Designing a minibinder against a DUF5329 protein

The target is a DUF5329 domain-containing protein from Gammaproteobacteria.

Target sequence: MNREPVLKYAVCLSALLYISSASAELPPAEKEAIDHLLKFVSQTSCKINRNGSFHDGPEAVAHIRKKYDYFKDKILTAEEFIDYSATKSTMSGTYYLVQCGQEEPKKTREWLLEELGEYRAGSK

Starting binder: MSRRELFRRLLEELIAAYRRLVNEPNPSPETRRSAELAARLIELVAERGRAGDPEVGAMAVDFLDDQQ

The two are predicted to dock like this:
């Protein structure tokens, strides 16, 4: 089997034009909450389990940011950011877990929702 | 076939091609280059298909990040 199919897809895709879509702006308070959650993940000493592999905070946040970028047009709240970007693998459906020290692992969704609630309470 | 369905099918075919290339025993430099091209095409398909189906892009991120 030669590599014609890969080259053929490359030629076809490069001929297509870029399309910029207009989208609703994320409310500033929700953007600030999302930025807080991203910083919180980046600074954690906990380990993030993704599909059975453990990642530190910087690795986890880099992955979450990439997914966030793809879902940004659907995300208008910090809760939606968590659900789309930081909850589970879109490929496998496996939930992300966080492991802090000797504590029982829990879903990153629960971990981030708890932090979001604390952030919002502290911002008042 | 919708634009959304087209990009999803393209992504799936490129993932299958990438898997075949990286699973070759004793890969030639050409095979390694072809795998790298397939990975870049996966990223391109994800980006160009994002407006129709952002899950396609998210699947690509999950797949590629799980490779390394």
């Amino acid at each position: 089997m030669n590599r014609e199919p890969v080259l053929k897809y490359a030629v076809c895709l490069s001929a297509l034009l870029y399309i910029s879509s207009a989208s609703a702006e994320l409310p500033p308070a929700e953007k600030e909450a999302i930025d807080h959650l991203l910083k919180f993940v980046s600074q954690t000493s906990c380990k993030i389990n993704r599909n059975g592999s453990f990642h530190d905070g910087p690795e986890a946040v880099a992955h979450i940011r990439k997914k966030y970028d793809y879902f940004k047009d659907k995300i208008l709240t910090a809760e939606e950011f968590i659900d789309y970007s930081a909850t589970k693998s879109t490929m496998s459906g496996t939930y992300y877990l966080v492991q802090c020290g000797q504590e029982e692992p829990k879903k990153t969704r629960e971990w981030l929702l708890e932090e979001l609630g604390e952030y919002r309470a502290g911002s008042k | 076939m919708s634009r959304r369905e087209l990009f999803r099918r393209l992504l799936e075919e490129l993932i299958a091609a990438y898997r075949r290339l990286v699973n070759e025993p004793n890969p030639s430099p050409e095979t390694r280059r072809s795998a790298e091209l397939a990975a870049r095409l996966i990223e391109l398909v994800a980006e160009r298909g994002r407006a129709g189906d952002p899950e396609v892009g998210a699947m690509a991120v999950d797949f590629l990040d799980d490779q390394q």

All structures and effects on binding here are a model's best guesses, not measurements.

1. Problem: Could N to R at position 23, with M to A at position 59, boost the starting binder's predicted affinity? Solution: No, it likely reduces binding greatly. Binder M59, in helix 3, rests against target T90 and M91, while binder N23, in helix 1, has no lasting contact. The mutant has no reliable placement on the target. Alanine may be too short to replace methionine, but the two replacements are not separated here.

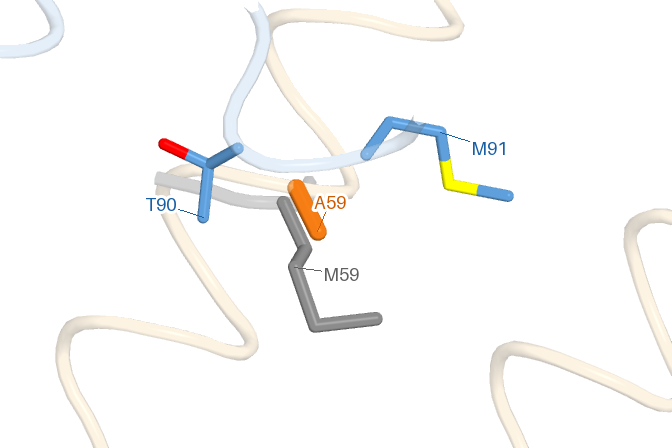
M to A at position 59, with the old side chain gray, the new one orange, and target T90 and M91 blue. Throughout, dashed lines are the polar contacts of just the one model drawn; the text counts only contacts that most of the models share.

2. Problem: How is the computed favourability of binding affected by S to Q at position 34, with M to A at position 59? Solution: It goes down sharply. Binder S34, in helix 2, makes no regular contact, and again the binding position is uncertain. Suspicion falls on the replacement both mutants share, the loss of methionine.

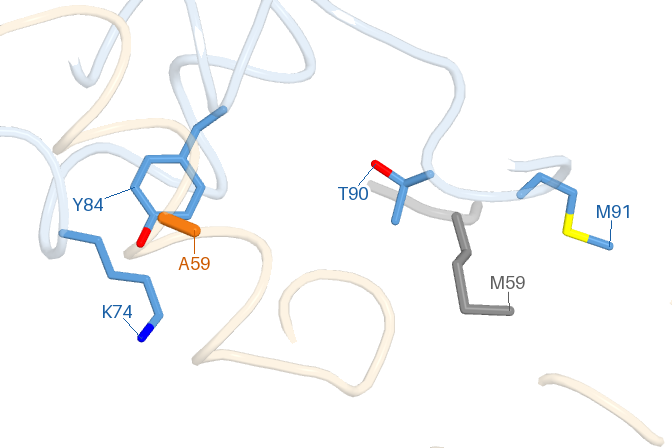
M to A at position 59, overlaid on the earlier pose, with target K74, Y84, T90 and M91.

3. Problem: Is the mutant with D to F at position 65 predicted to bind more tightly than the running best? Solution: No, much less tightly. Binder D65, in helix 3, lies against target H63, hydrogen-bonds to it and forms a salt bridge with target K66. Phenylalanine can supply neither polar bond, which may be why no convincing complex emerges.

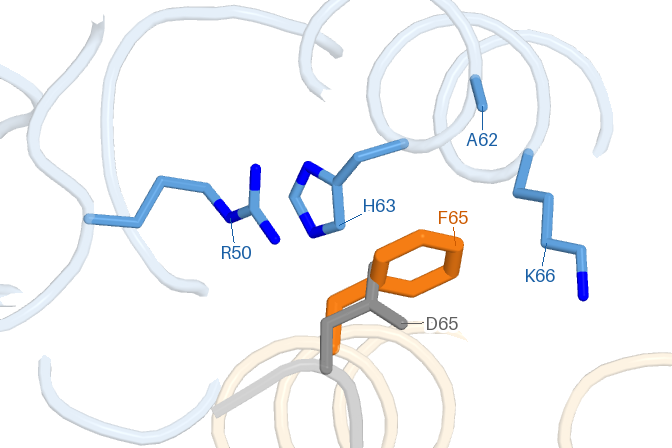
D to F at position 65, with target R50, A62, H63 and K66.

4. Problem: Is the mutant with F to L at position 63 worth synthesizing for tighter binding? Solution: No, it is predicted to bind worse. Binder F63, in helix 3, leans on target M91, a contact leucine does not maintain. Aromatic rings pair well with methionine, and the smaller side chain probably falls short.

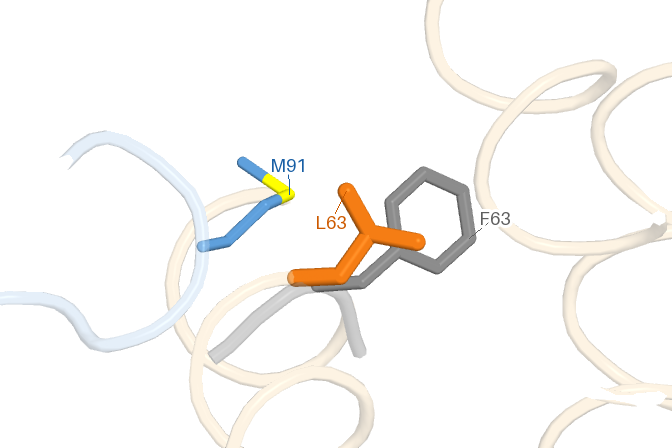
F to L at position 63, with target M91.

5. Problem: Could E to Y at position 30, with D to S at position 62, boost predicted affinity? Solution: No, binding likely falls steeply. Binder D62, in helix 3, hydrogen-bonds to target H63, Y96 and the T90 backbone, touches K67 and S89, and pairs with the charge of K67. Binder E30, in helix 2, has no steady partner. The mutant cannot be placed with confidence. Short, neutral serine seems unable to sustain that network, though the tyrosine may also contribute.

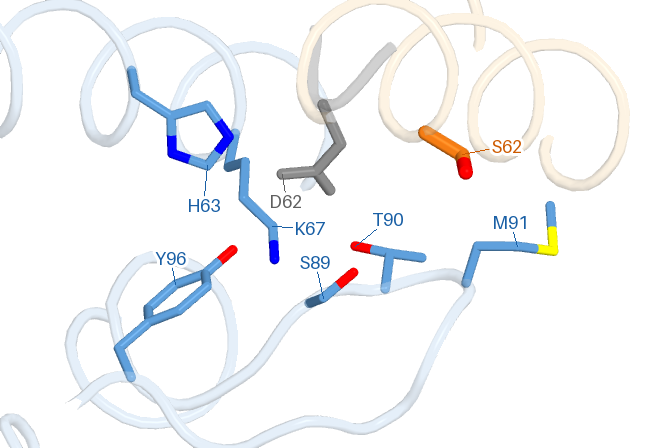
D to S at position 62, with target H63, K67, S89, T90, M91 and Y96.

6. Problem: How does the modelled favourability of binding respond to L to W at position 21, with R to Y at position 50? Solution: It drops a long way. Binder R50, in helix 2, forms a salt bridge with target D69, hydrogen-bonds to its backbone and lies against target Y70. Binder L21, in helix 1, has no persistent contact. Either the lost charge or the bulky tryptophan could explain why the mutant finds no clear pose.

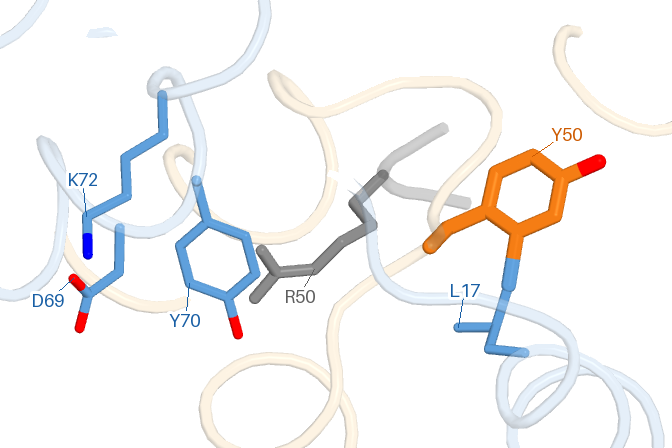
R to Y at position 50, with target L17, D69, Y70 and K72.

7. Problem: Does R to L at position 50 give tighter predicted binding than the running best? Solution: No, far weaker. Leucine offers a hydrophobic surface but cannot reproduce either of arginine's bonds to target D69, and the placement becomes unreliable. Those polar bonds appear to matter in the starting pose.

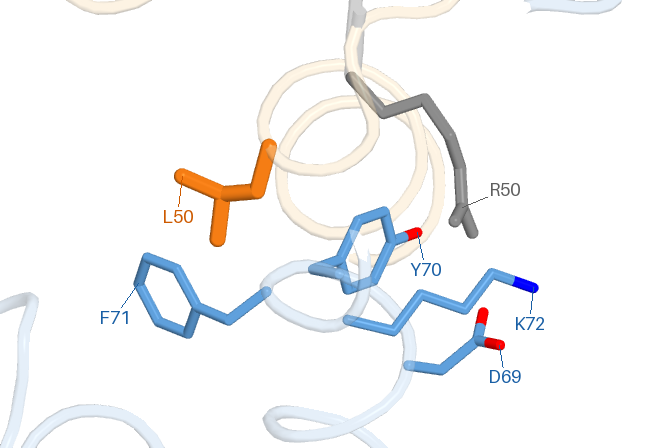
R to L at position 50, overlaid on the earlier pose, with target D69, Y70, F71 and K72.

8. Problem: Is P to D at position 54, with D to W at position 66, worth making for tighter binding? Solution: No, it is expected to bind far worse. In binder helix 3, P54 nestles against target F71 and K74, while D66 makes a salt bridge with target R50 and a hydrogen bond with target N51. No trustworthy pose remains. A charge beside an aromatic ring and a lost ion pair are both plausible causes.

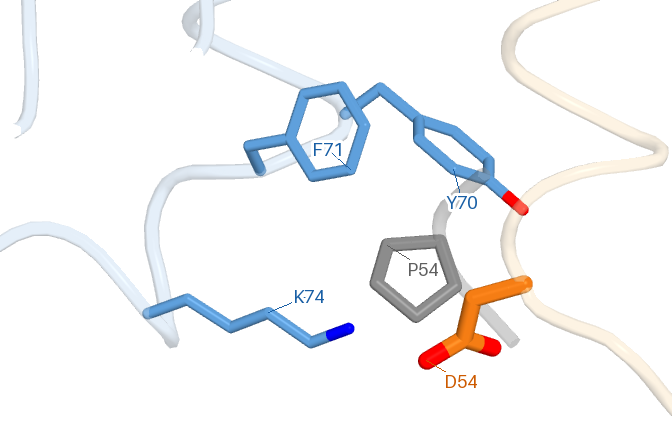
P to D at position 54, with target Y70, F71 and K74.

9. Problem: Could T to Y at position 31, with M to L at position 59, raise computed affinity? Solution: No, it likely lowers it greatly. Binder T31, in helix 2, holds no regular contact, and the mutant's docking is uncertain. Branched leucine may fit target T90 and M91 less well than flexible methionine, but the tyrosine could also be responsible.

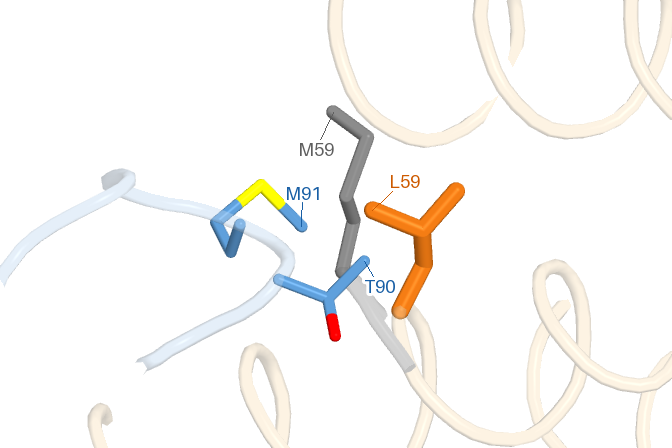
M to L at position 59, with target T90 and M91.

10. Problem: How is the predicted favourability of binding affected by E to W at position 30? Solution: It goes down. Binder E30 has no lasting target contact, yet tryptophan leaves the pose in doubt. The contacts do not explain this, and it cautions against blaming mutant 5 wholly on position 62.

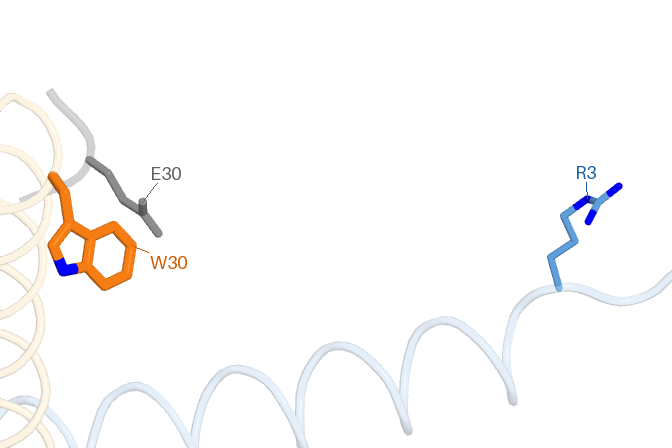
E to W at position 30, with target R3.

11. Problem: Is the mutant with only R to Y at position 50 modelled to bind more tightly than the running best? Solution: No, less tightly. Tyrosine keeps none of arginine's contacts with target D69 and Y70. The binder shifts, and its D62 gains a hydrogen bond to the target M91 backbone, apparently too little compensation. The loss is milder than in mutant 6, suggesting that tryptophan at position 21 adds harm there.

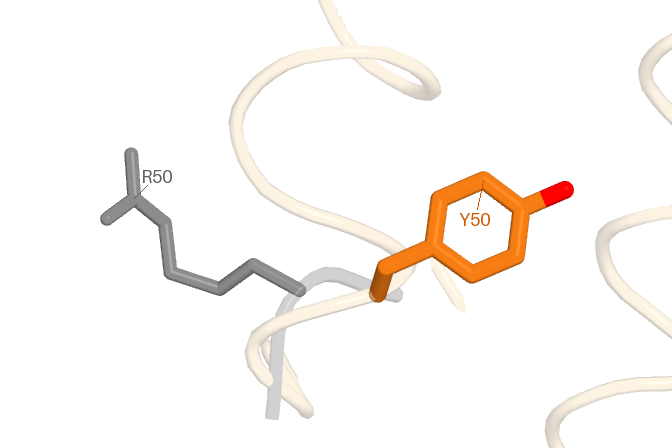
R to Y at position 50, with the old binder overlaid on the new pose and no target residue near enough to draw.

12. Problem: Is L to H at position 14 worth synthesizing if the goal is tighter binding? Solution: No, predicted binding is worse. Binder L14, in helix 1, has no steady target contact to lose, yet the mutant lacks a dependable pose. Polar histidine might disturb the binder's own packing, but the contacts give no answer.

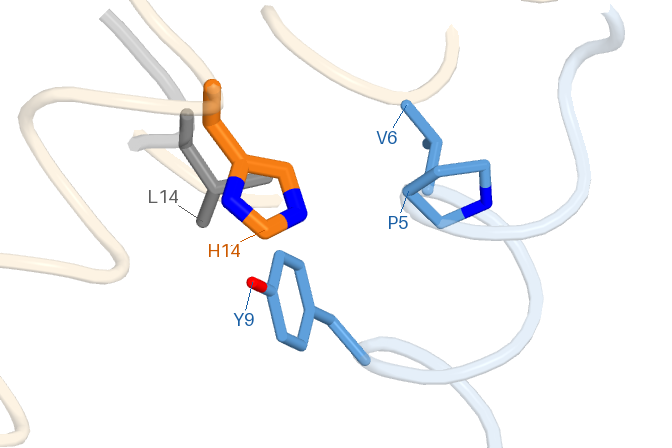
L to H at position 14, overlaid on the earlier pose, with target P5, V6 and Y9.

13. Problem: Could S to Q at position 34 alone boost predicted affinity? Solution: Yes, it likely boosts binding, and this mutant becomes the running best. Neither side chain contacts the target consistently, but the pose moves. In helix 1, binder R3 gains a hydrogen bond to the target Y70 backbone and a salt bridge with target D73, and the binder L6 backbone hydrogen-bonds to Y70. Binder R50 lets go of target D69 and Y70. How glutamine prompts this exchange is unclear, but the result points to position 59 as the trouble in mutant 2.

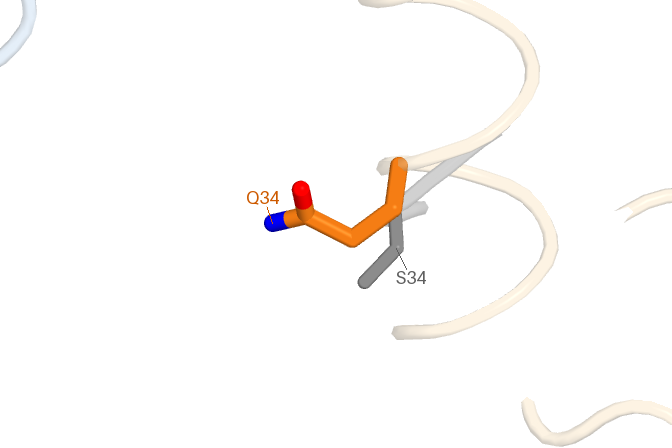
S to Q at position 34, with the old binder overlaid on the new pose and no target residue near enough to draw.

14. Problem: How does the computed favourability of binding change with L to Q at position 6 and R to E at position 9? Solution: It goes up, and both helix 1 replacements join Q34 in the running best. Binder Q6 still lies against target Y70, but a hydrogen bond to target D69 replaces the backbone bond to Y70. Binder R3 trades its salt bridge with target D73 for packing against Y70 and a bond to the D69 backbone. Binder position 9 has no regular contact before or after. Glutamine's amide plausibly suits this partly polar patch, though neither replacement is tested alone.

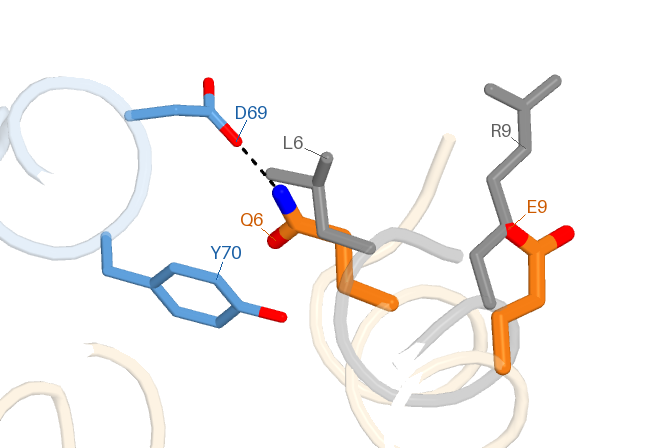
L to Q at position 6 and R to E at position 9, with target D69 and Y70.

15. Problem: Does M to A at position 59 alone give tighter modelled binding than the running best? Solution: No, much weaker. Alanine still touches target T90 and M91, but binder R3 loses its bond to the target Y70 backbone, and binder Q6 no longer rests on that ring. With the replacement now isolated, the inference is that methionine's length fills this patch and helps seat the rest of the binder.

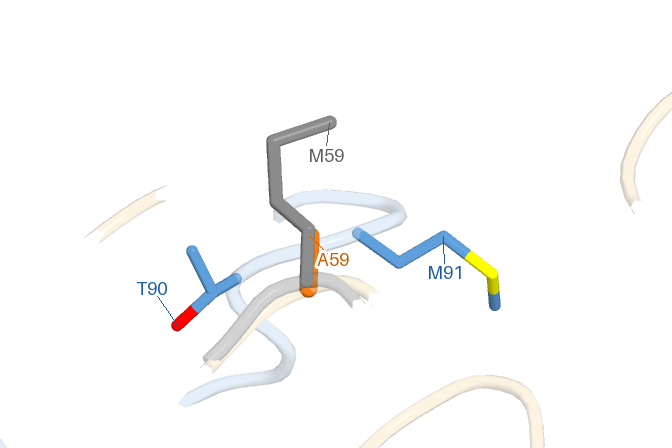
M to A at position 59, with target T90 and M91.

16. Problem: Is E to L at position 43 worth making for tighter binding? Solution: No, it is predicted to bind far worse. Binder E43, in helix 2, has no stable contact, and leucine only grazes target Y70. The pose changes: binder R3 loses target D69 and Y70, binder Q6 and F7 meet target L16, and binder L10 meets target Y9. The added hydrophobic surface may favour a poorer arrangement involving the target's N-terminal stretch.

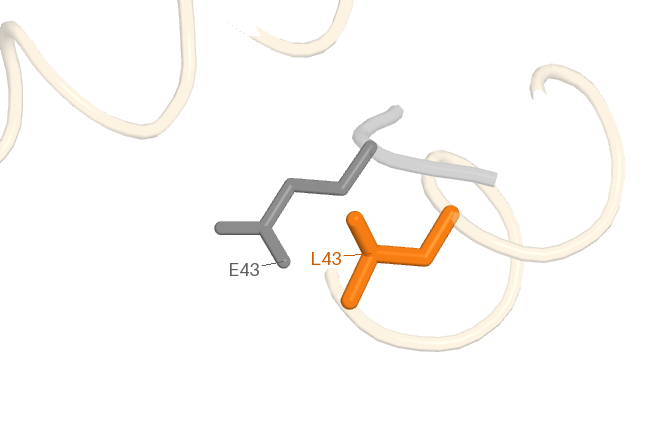
E to L at position 43, with the old binder overlaid on the new pose and no target residue near enough to draw.

17. Problem: Could R to I at position 3, with M to I at position 59, boost expected affinity? Solution: No, it likely weakens binding severely. Isoleucine has no polar side-chain group to bond with the target D69 and Y70 backbone, which binder R3 engages, and its branched shape may fit target T90 and M91 poorly. The mutant has no credible placement, and either replacement could be the cause.

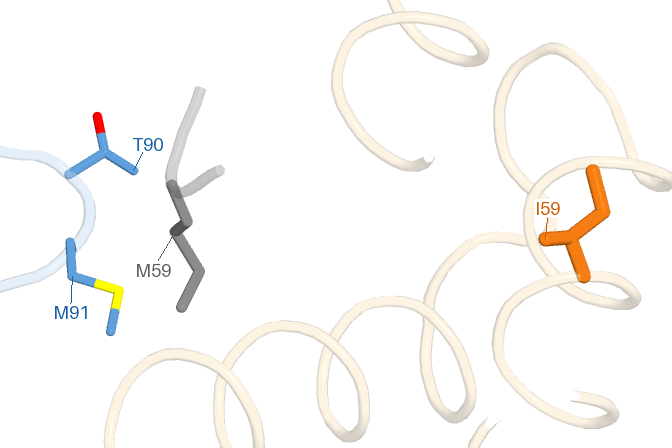
M to I at position 59, overlaid on the earlier pose, with target T90 and M91.

The overall best is mutant 14, carrying L to Q at position 6, R to E at position 9 and S to Q at position 34. Its interface is confidently modelled, and it is predicted to bind far better than the starting binder.

Final binder: MSRREQFRELLEELIAAYRRLVNEPNPSPETRRQAELAARLIELVAERGRAGDPEVGAMAVDFLDDQQ

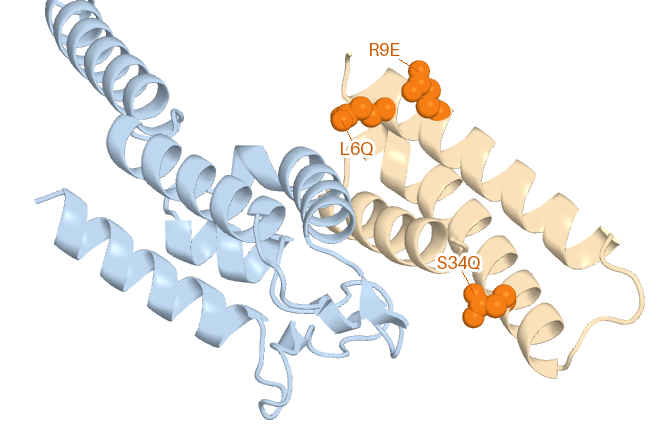
The final complex, with the target pale blue, the binder pale orange and the side chains that differ from the start as orange spheres.

The predictions favour a binder whose helix 3 combines acidic and hydrophobic side chains. Binder D62 engages target H63, K67, Y96 and the T90 and M91 backbone, binder D65 engages target H63 and K66, and binder D66 engages target R50 and N51. Methionine at binder position 59 suits target T90 and M91, and phenylalanine is preferred to leucine at position 63 in the starting pose. Compact, nonpolar binder P54, A58 and V61 line the target helix from K66 to K74, while binder L37 and L41 adjoin target M91.

They also favour hydrogen-bond donors facing target D69 and Y70, supplied first by binder R50 and finally by binder R3 and Q6, with binder F7 against the tyrosine and Q34 apparently helping indirectly. They argue against shortening binder M59, removing the helix 3 aspartates that meet the target, or putting hydrophobic residues in place of the contacting arginines. Even binder positions without steady target contacts, such as 14, 30 and 43, cannot be assumed free to change.